The target is an HTH arsR-type domain-containing protein from Methanomicrobiales.

Target sequence: MGFSGCCPADSDLENAWRNDLEREVREINSSVFDDVAEMMKIIANPLRIKILFLLEKKDHSVYELMYVLKEPQNLLSYNLGVLKKAGLLESYYRSRHKTYRLTAEQSAPLIRCLKQVLFP

Starting minibinder sequence: MSEKLKELAEKYGIDVDDLEDVVEYVVEEQKGELSKEDIREILSGLPDEIAKKHYDEIVDAILAQ

Predicted starting complex, target first:
Amino acid sequence: MGFSGCCPADSDLENAWRNDLEREVREINSSVFDDVAEMMKIIANPLRIKILFLLEKKDHSVYELMYVLKEPQNLLSYNLGVLKKAGLLESYYRSRHKTYRLTAEQSAPLIRCLKQVLFP
Amino acid sequence: MSEKLKELAEKYGIDVDDLEDVVEYVVEEQKGELSKEDIREILSGLPDEIAKKHYDEIVDAILAQ
Repeated sequence: MGFSGCCPADSDLENAWRNDLEREVREINSSVFDDVAEMMKIIANPLRIKILFLLEKKDHSVYELMYVLKEPQNLLSYNLGVLKKAGLLESYYRSRHKTYRLTAEQSAPLIRCLKQVLFP
Repeated sequence: MSEKLKELAEKYGIDVDDLEDVVEYVVEEQKGELSKEDIREILSGLPDEIAKKHYDEIVDAILAQ
């Protein structure tokens, strides 16, 4: 939008239009889009989705996860490690048992949203 | 990750990131204390669906790290 003269309203309209577009440019250049894409790649695995689903209900020890998922311990521990490295879950000790939980700010809201979509 | 493992990943169609995660788990997190059978168990559960006839070659290469 060009102005033929020094009208403040004309200059204000072009500035508002440009500021709005520049805001969108900054938003789309956020690194969050790469982070989301990488997270999607990591959870595109049935065992990992099942782990996240169970942990959204409550924290679980490795033994509880083994019981429910019927998977070998090394495979389960490997996948828990991948999810932990990705920041989707964390571990702590509860009565000498390594226990896992979803990270509250990243994965728990995502998994709750997925549950609502997939199991309305 | 060694050039040998990268060659095996390409040869057998294994996602390099998956294989690198396995190596990190086996070598760094488990301190190389996993048996060959433990590592085969991990490989059998990967989404890459690696043919079992290639396991010994892959396991040996992982342990050589």

Every structure and outcome here is a computed prediction, and none has been checked by experiment.

Problem. Ile42, in the binder's third helix, rests against the target's Asn74 and Tyr78. Is I42M favourable or unfavourable for binding?

Solution. It is predicted to be unfavourable, so the starting design remains the baseline. The variant cannot be placed reliably on the target, leaving its contacts unknown. Methionine is also hydrophobic, but its flexible chain may fit less snugly than branched isoleucine.

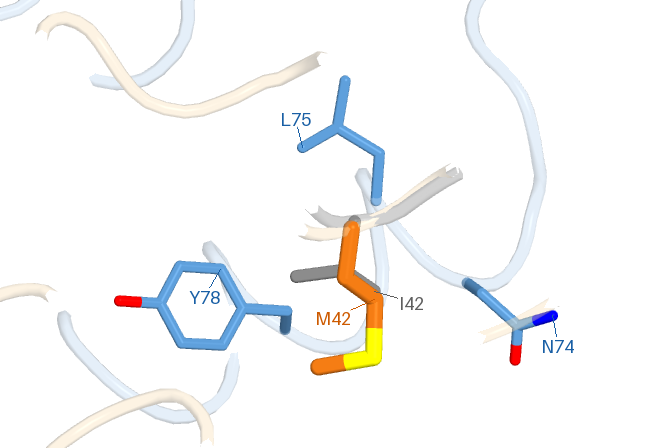
I42M is overlaid on the earlier design's pose, with the old side chain in gray, the new one in orange, and target residues Asn74, Leu75 and Tyr78 in blue. Only one of the repeated predictions is pictured each time, with dashes for its possible hydrogen bonds; the text goes by what most predictions agree on, which may be fewer bonds.

Problem. Tyr25, in the binder's second helix, lies against Ser77 and Tyr78 on a target helix. Does Y25W make the binder stickier?

Solution. Yes, it is predicted to be stickier, and Y25W joins the baseline. Trp25 keeps those contacts and reaches the target's Gly81, although binder Leu46 slips out of close contact with Tyr78. Glycine has no side chain, so it probably leaves room for the larger ring to lie against the helix.

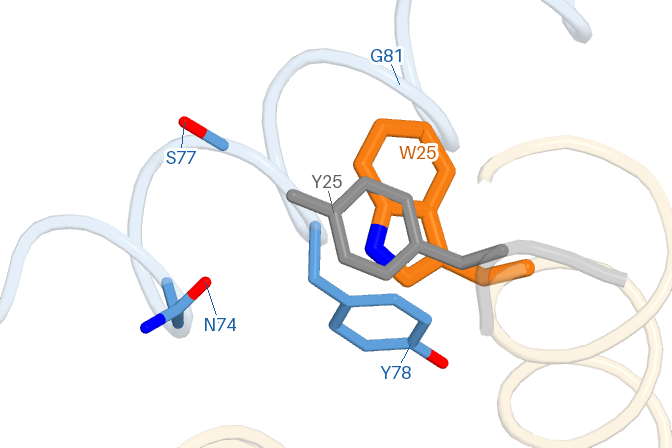
Y25W is shown with target residues Asn74, Ser77, Tyr78 and Gly81.

Problem. Asp38, in the binder's third helix, sits against the target's Asn74 and hydrogen-bonds to it. Could D38E give a tighter hold?

Solution. No, the modelled hold stays similar, and Asp38 is kept. Glu38 still meets Asn74, now with a backbone hydrogen bond, while binder Asp21 loses its packing against target Tyr78. The longer acid seems to do much the same job.

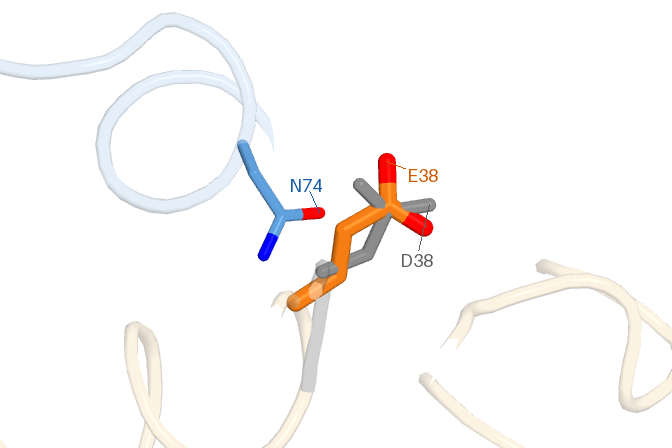
D38E is shown beside target Asn74.

Problem. Glu41, also in the binder's third helix, touches the target's loop residue Pro72 and hydrogen-bonds to its Asn74. Does E41K strengthen binding?

Solution. No, predicted binding gets far weaker, and the baseline stands. No dependable bound arrangement emerges. Lysine reverses the charge and its side chain cannot accept a hydrogen bond, either of which could upset this patch.

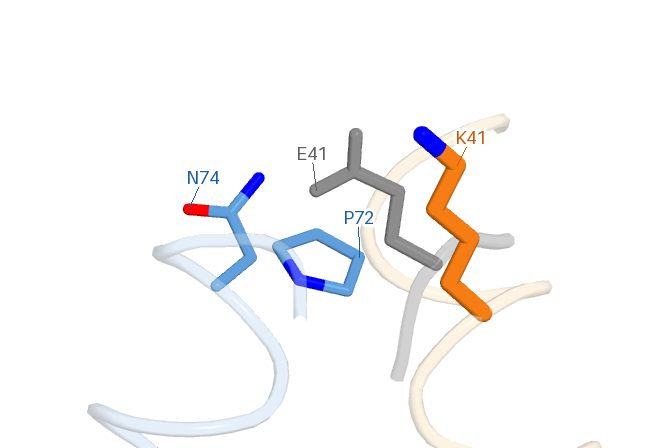
E41K is shown with target Pro72 and Asn74.

Problem. Leu46, in a binder loop, now only grazes the target's Tyr78. Is the binder worse after L46V than the baseline is?

Solution. Yes, it is expected to bind worse, so Leu46 stays. Val46 makes no lasting contact with the target. Losing so faint a touch hardly explains the result; valine, which branches close to the backbone, may also alter the loop's shape.

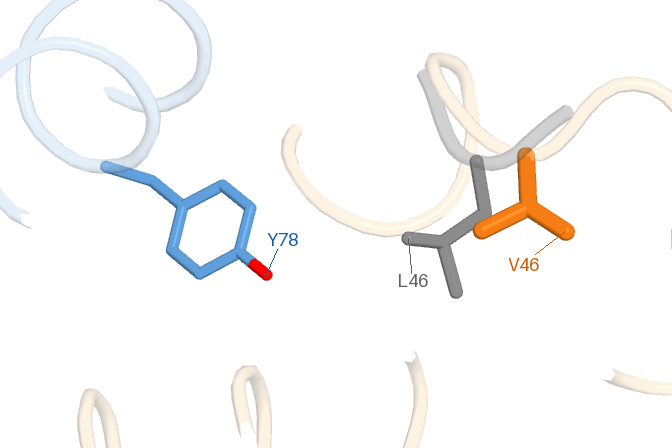
L46V is shown near target Tyr78.

Problem. The binder's Trp25 covers the target's Ser77, Tyr78 and Gly81. How does the W25T variant bind compared with the baseline?

Solution. It is predicted to bind far more weakly, and Trp25 is retained. Its position on the target is uncertain. Threonine probably covers too little of the helix, which fits with tryptophan also outdoing the smaller tyrosine here.

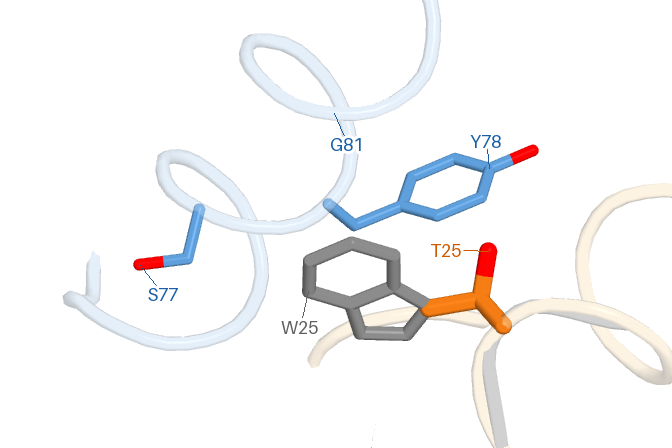
W25T is overlaid on the earlier design's pose beside target Ser77, Tyr78 and Gly81.

Problem. The binder's Asp38 offers target Asn74 both packing and a hydrogen bond. Is D38S favourable or unfavourable for binding?

Solution. Neither; it looks neutral in the prediction, and the baseline is unchanged. Ser38 keeps the hydrogen bond but gives up the packing, suggesting that neither that packing nor the negative charge is essential.

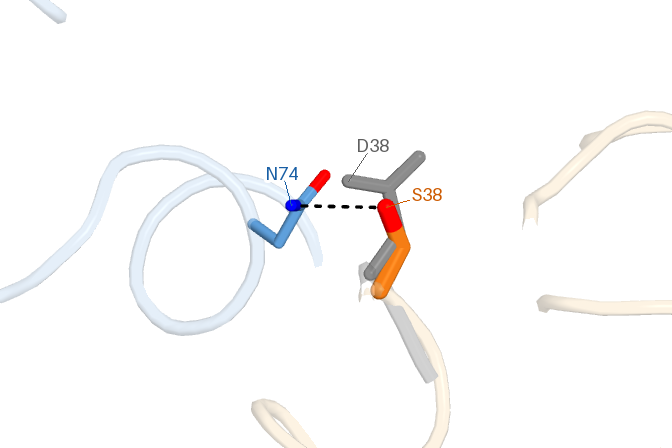
D38S is shown beside target Asn74.

Problem. D38F puts an aromatic ring where the binder's Asp38 hydrogen-bonds to target Asn74. Does it make the binder stickier?

Solution. No, it is computed to be far less sticky, and the edit is dropped. There is no trustworthy picture of its contacts. Phenylalanine's side chain cannot hydrogen-bond as aspartate, glutamate and serine can, and its bulk may crowd the site.

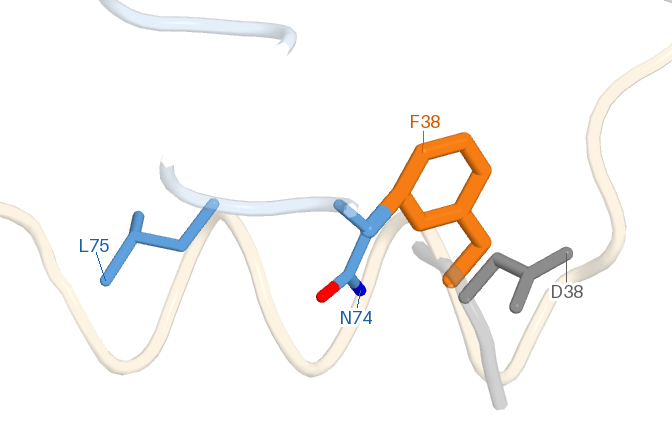
D38F is shown with target Asn74 and Leu75.

Problem. Asp21, in the binder's second helix, leans on the target's Tyr78. Could D21Y give a tighter hold?

Solution. No, the predicted hold stays similar, so the edit is not carried forward. Tyr21 leans on the same residue and finds no new partner, so the extra ring apparently brings no net benefit.

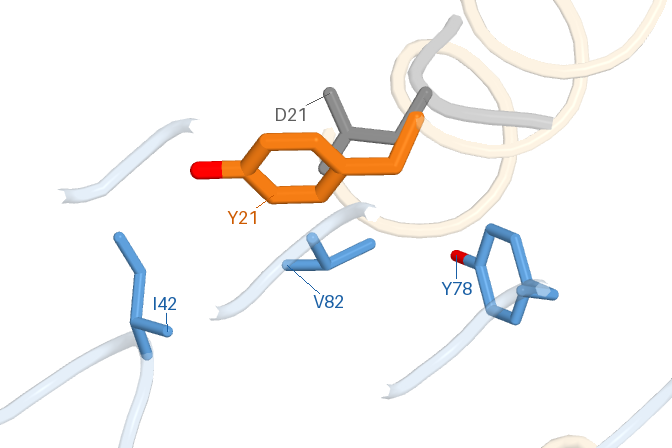
D21Y is shown with the target's Ile42, Tyr78 and Val82.

Problem. Leu34, in a binder loop, just brushes the target's Asn74. Does L34V strengthen binding?

Solution. No, modelled binding gets far weaker, and Leu34 stays. The variant has no well-defined placement, and the slight original contact does not explain so large a loss. Leucine may help hold the binder's own helices in position.

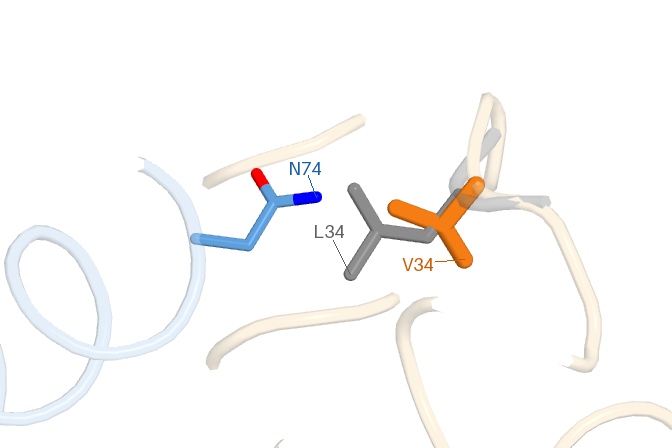
L34V is shown near target Asn74.

Problem. D21N turns the binder's Asp21, which lies against target Tyr78, into an amide of similar size. Is this a worse binder than the baseline?

Solution. No, it is predicted to bind better, and D21N joins Y25W in the baseline. Asn21 still lies against Tyr78, so the contacts do not explain the gain. A neutral amide may be easier to shield from water than an acid. Since uncharged tyrosine brings no gain, size or shape presumably matters too.

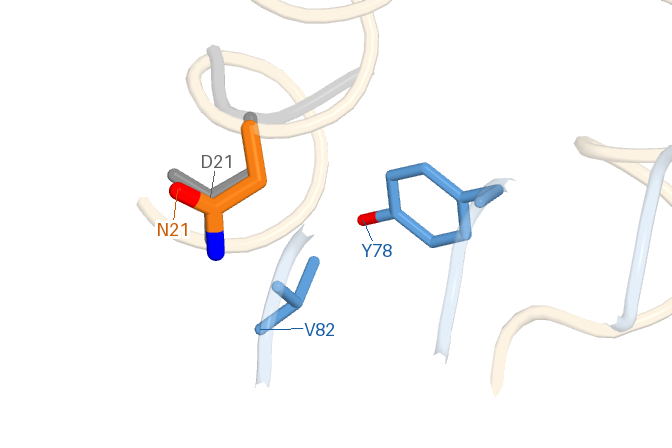
D21N is shown with target Tyr78 and Val82.

Problem. With Asn21 in place, the binder's Asp38 still touches and hydrogen-bonds to target Asn74. How does the D38E variant bind compared with this baseline?

Solution. It is expected to bind much as the baseline does, and is not adopted. Glu38 preserves both kinds of contact, so the site seems to accommodate the added length without profiting from it.

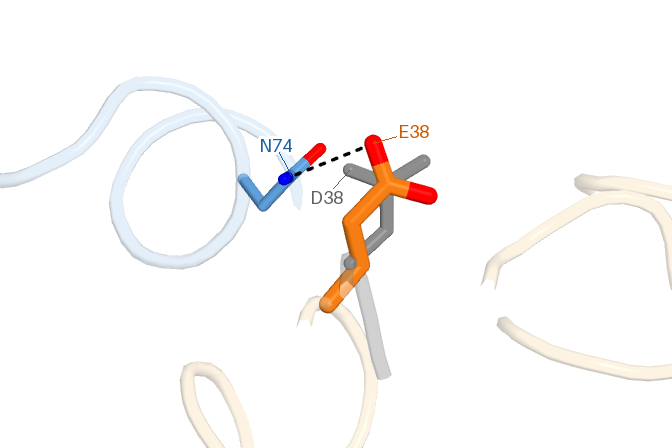
D38E is shown next to target Asn74.

Problem. Glu24, in the binder's second helix, rests on the target's Lys85 and forms a salt bridge with it. Is E24W favourable or unfavourable for binding?

Solution. It is predicted to be favourable, and E24W enters the baseline. Trp24 gives up the salt bridge but spreads over the target's Gly81, Val82 and Lys85. Covering this surface, perhaps including lysine's hydrocarbon stem, is probably worth more than a charge pair that competes with water.

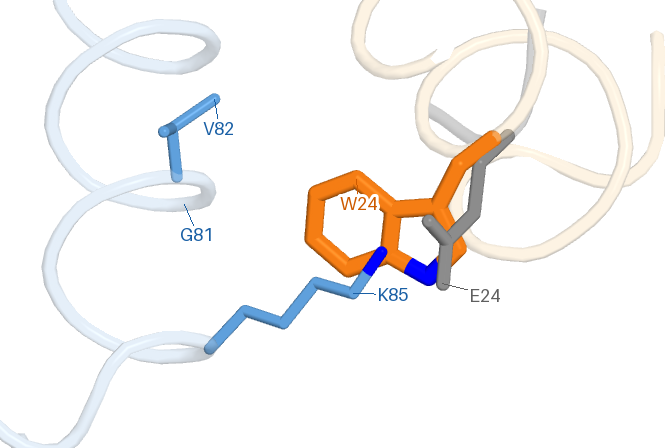
E24W is shown with target Gly81, Val82 and Lys85.

Problem. In the binder carrying Trp24, Asp38 retains its packing and hydrogen bond with target Asn74. Does D38E make this version stickier?

Solution. No, it is computed to be about equally sticky, so Asp38 remains. Glu38 sits against Asn74 with a backbone hydrogen bond, and binder Asp15 gains a salt bridge to target Lys41. An added contact need not improve the prediction.

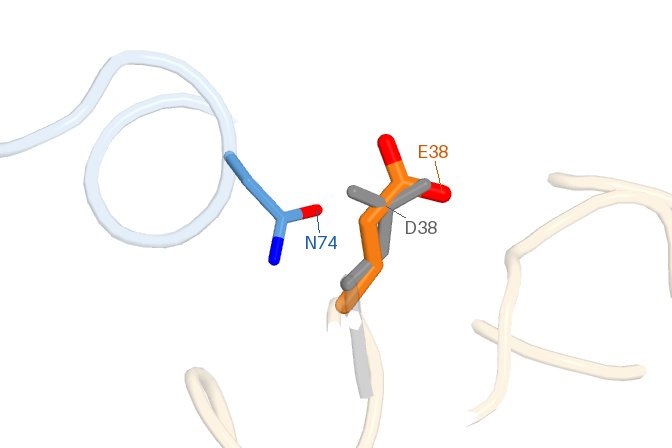
D38E is shown alongside target Asn74.

Problem. The binder's Trp24 spans the target's Gly81, Val82 and Lys85. Could W24S give a tighter hold?

Solution. No, the predicted hold is looser, and Trp24 is kept. Ser24 hydrogen-bonds to Lys85 but loses the broad packing. As with glutamate, a polar link to the lysine seems to be worth less than a large ring covering the patch.

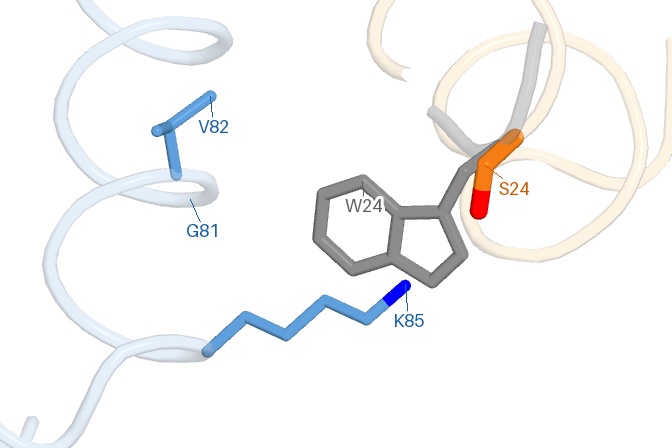
W24S is shown with target Gly81, Val82 and Lys85.

Problem. Asp17, in the binder's second helix, lies against the target's Lys41 in a salt bridge. Does D17N strengthen binding?

Solution. No, modelled binding stays roughly where it was, and the baseline holds. Asn17 only skims Lys41, which suggests that the lost salt bridge contributes little overall.

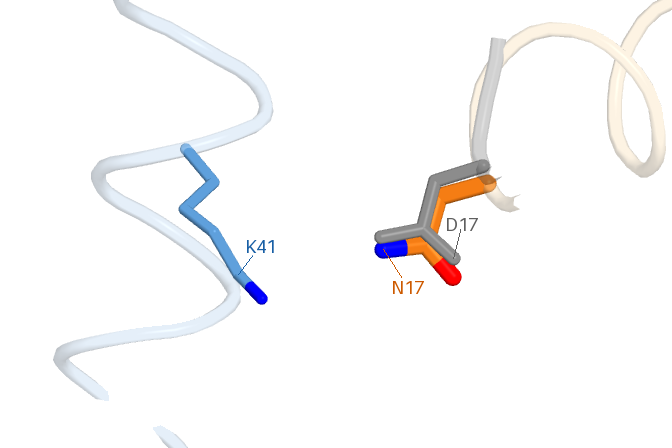
D17N is shown beside target Lys41.

Problem. D38Q places a longer, neutral amide where the binder's Asp38 touches and hydrogen-bonds to target Asn74. Is this a worse binder than the baseline?

Solution. No, it is predicted to bind about the same, and Asp38 stays. Gln38 rests against Asn74 and makes a backbone hydrogen bond to it, consistent with a position that accepts varied polar side chains.

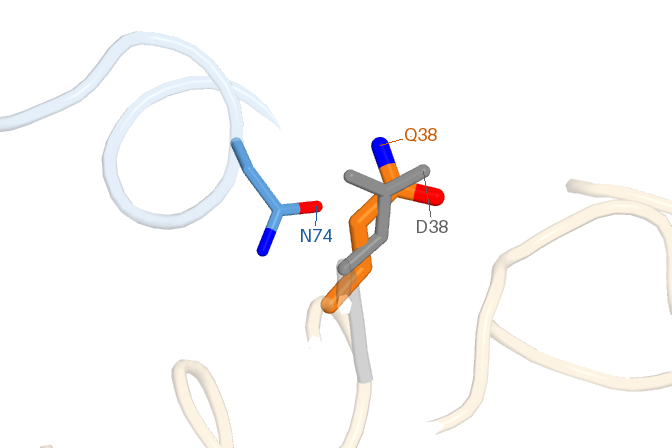
D38Q is shown beside target Asn74.

The best design overall carries Y25W, D21N and E24W. It is predicted to bind far better than the starting design, and its interface is modelled with confidence.

Final sequence: MSEKLKELAEKYGIDVDDLENVVWWVVEEQKGELSKEDIREILSGLPDEIAKKHYDEIVDAILAQ

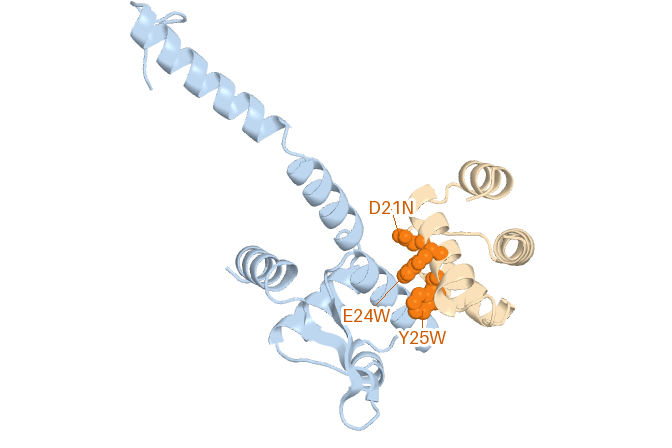
The whole final complex is shown with the target in pale blue, the binder in pale orange, and the side chains changed by D21N, E24W and Y25W as orange spheres.

The predictions favour a binder that covers the target's helical surface from Asn74 to Lys85. On the binder's second helix, that means large aromatic side chains at positions 24 and 25: both tryptophans reach target Gly81, with Trp24 extending to Val82 and Lys85, and Trp25 to Ser77 and Tyr78. A compact, neutral amide suits binder position 21, which meets target Tyr78 and Val82 in the final model. Binder Val22 also touches Tyr78, though no trial varies it.

Around target Asn74, the predictions favour keeping the binder's branched, hydrophobic Ile42 and acidic Glu41, along with a polar residue at position 38, where aspartate, glutamate, serine and glutamine fare about equally. They also favour leucine over valine at binder loop positions 34 and 46, despite little direct contact. Salt bridges to target Lys41 and Lys85 appear dispensable. The other changes to avoid in the binder, by these predictions, are small polar side chains at 24 or 25, phenylalanine at 38, lysine at 41 and methionine at 42.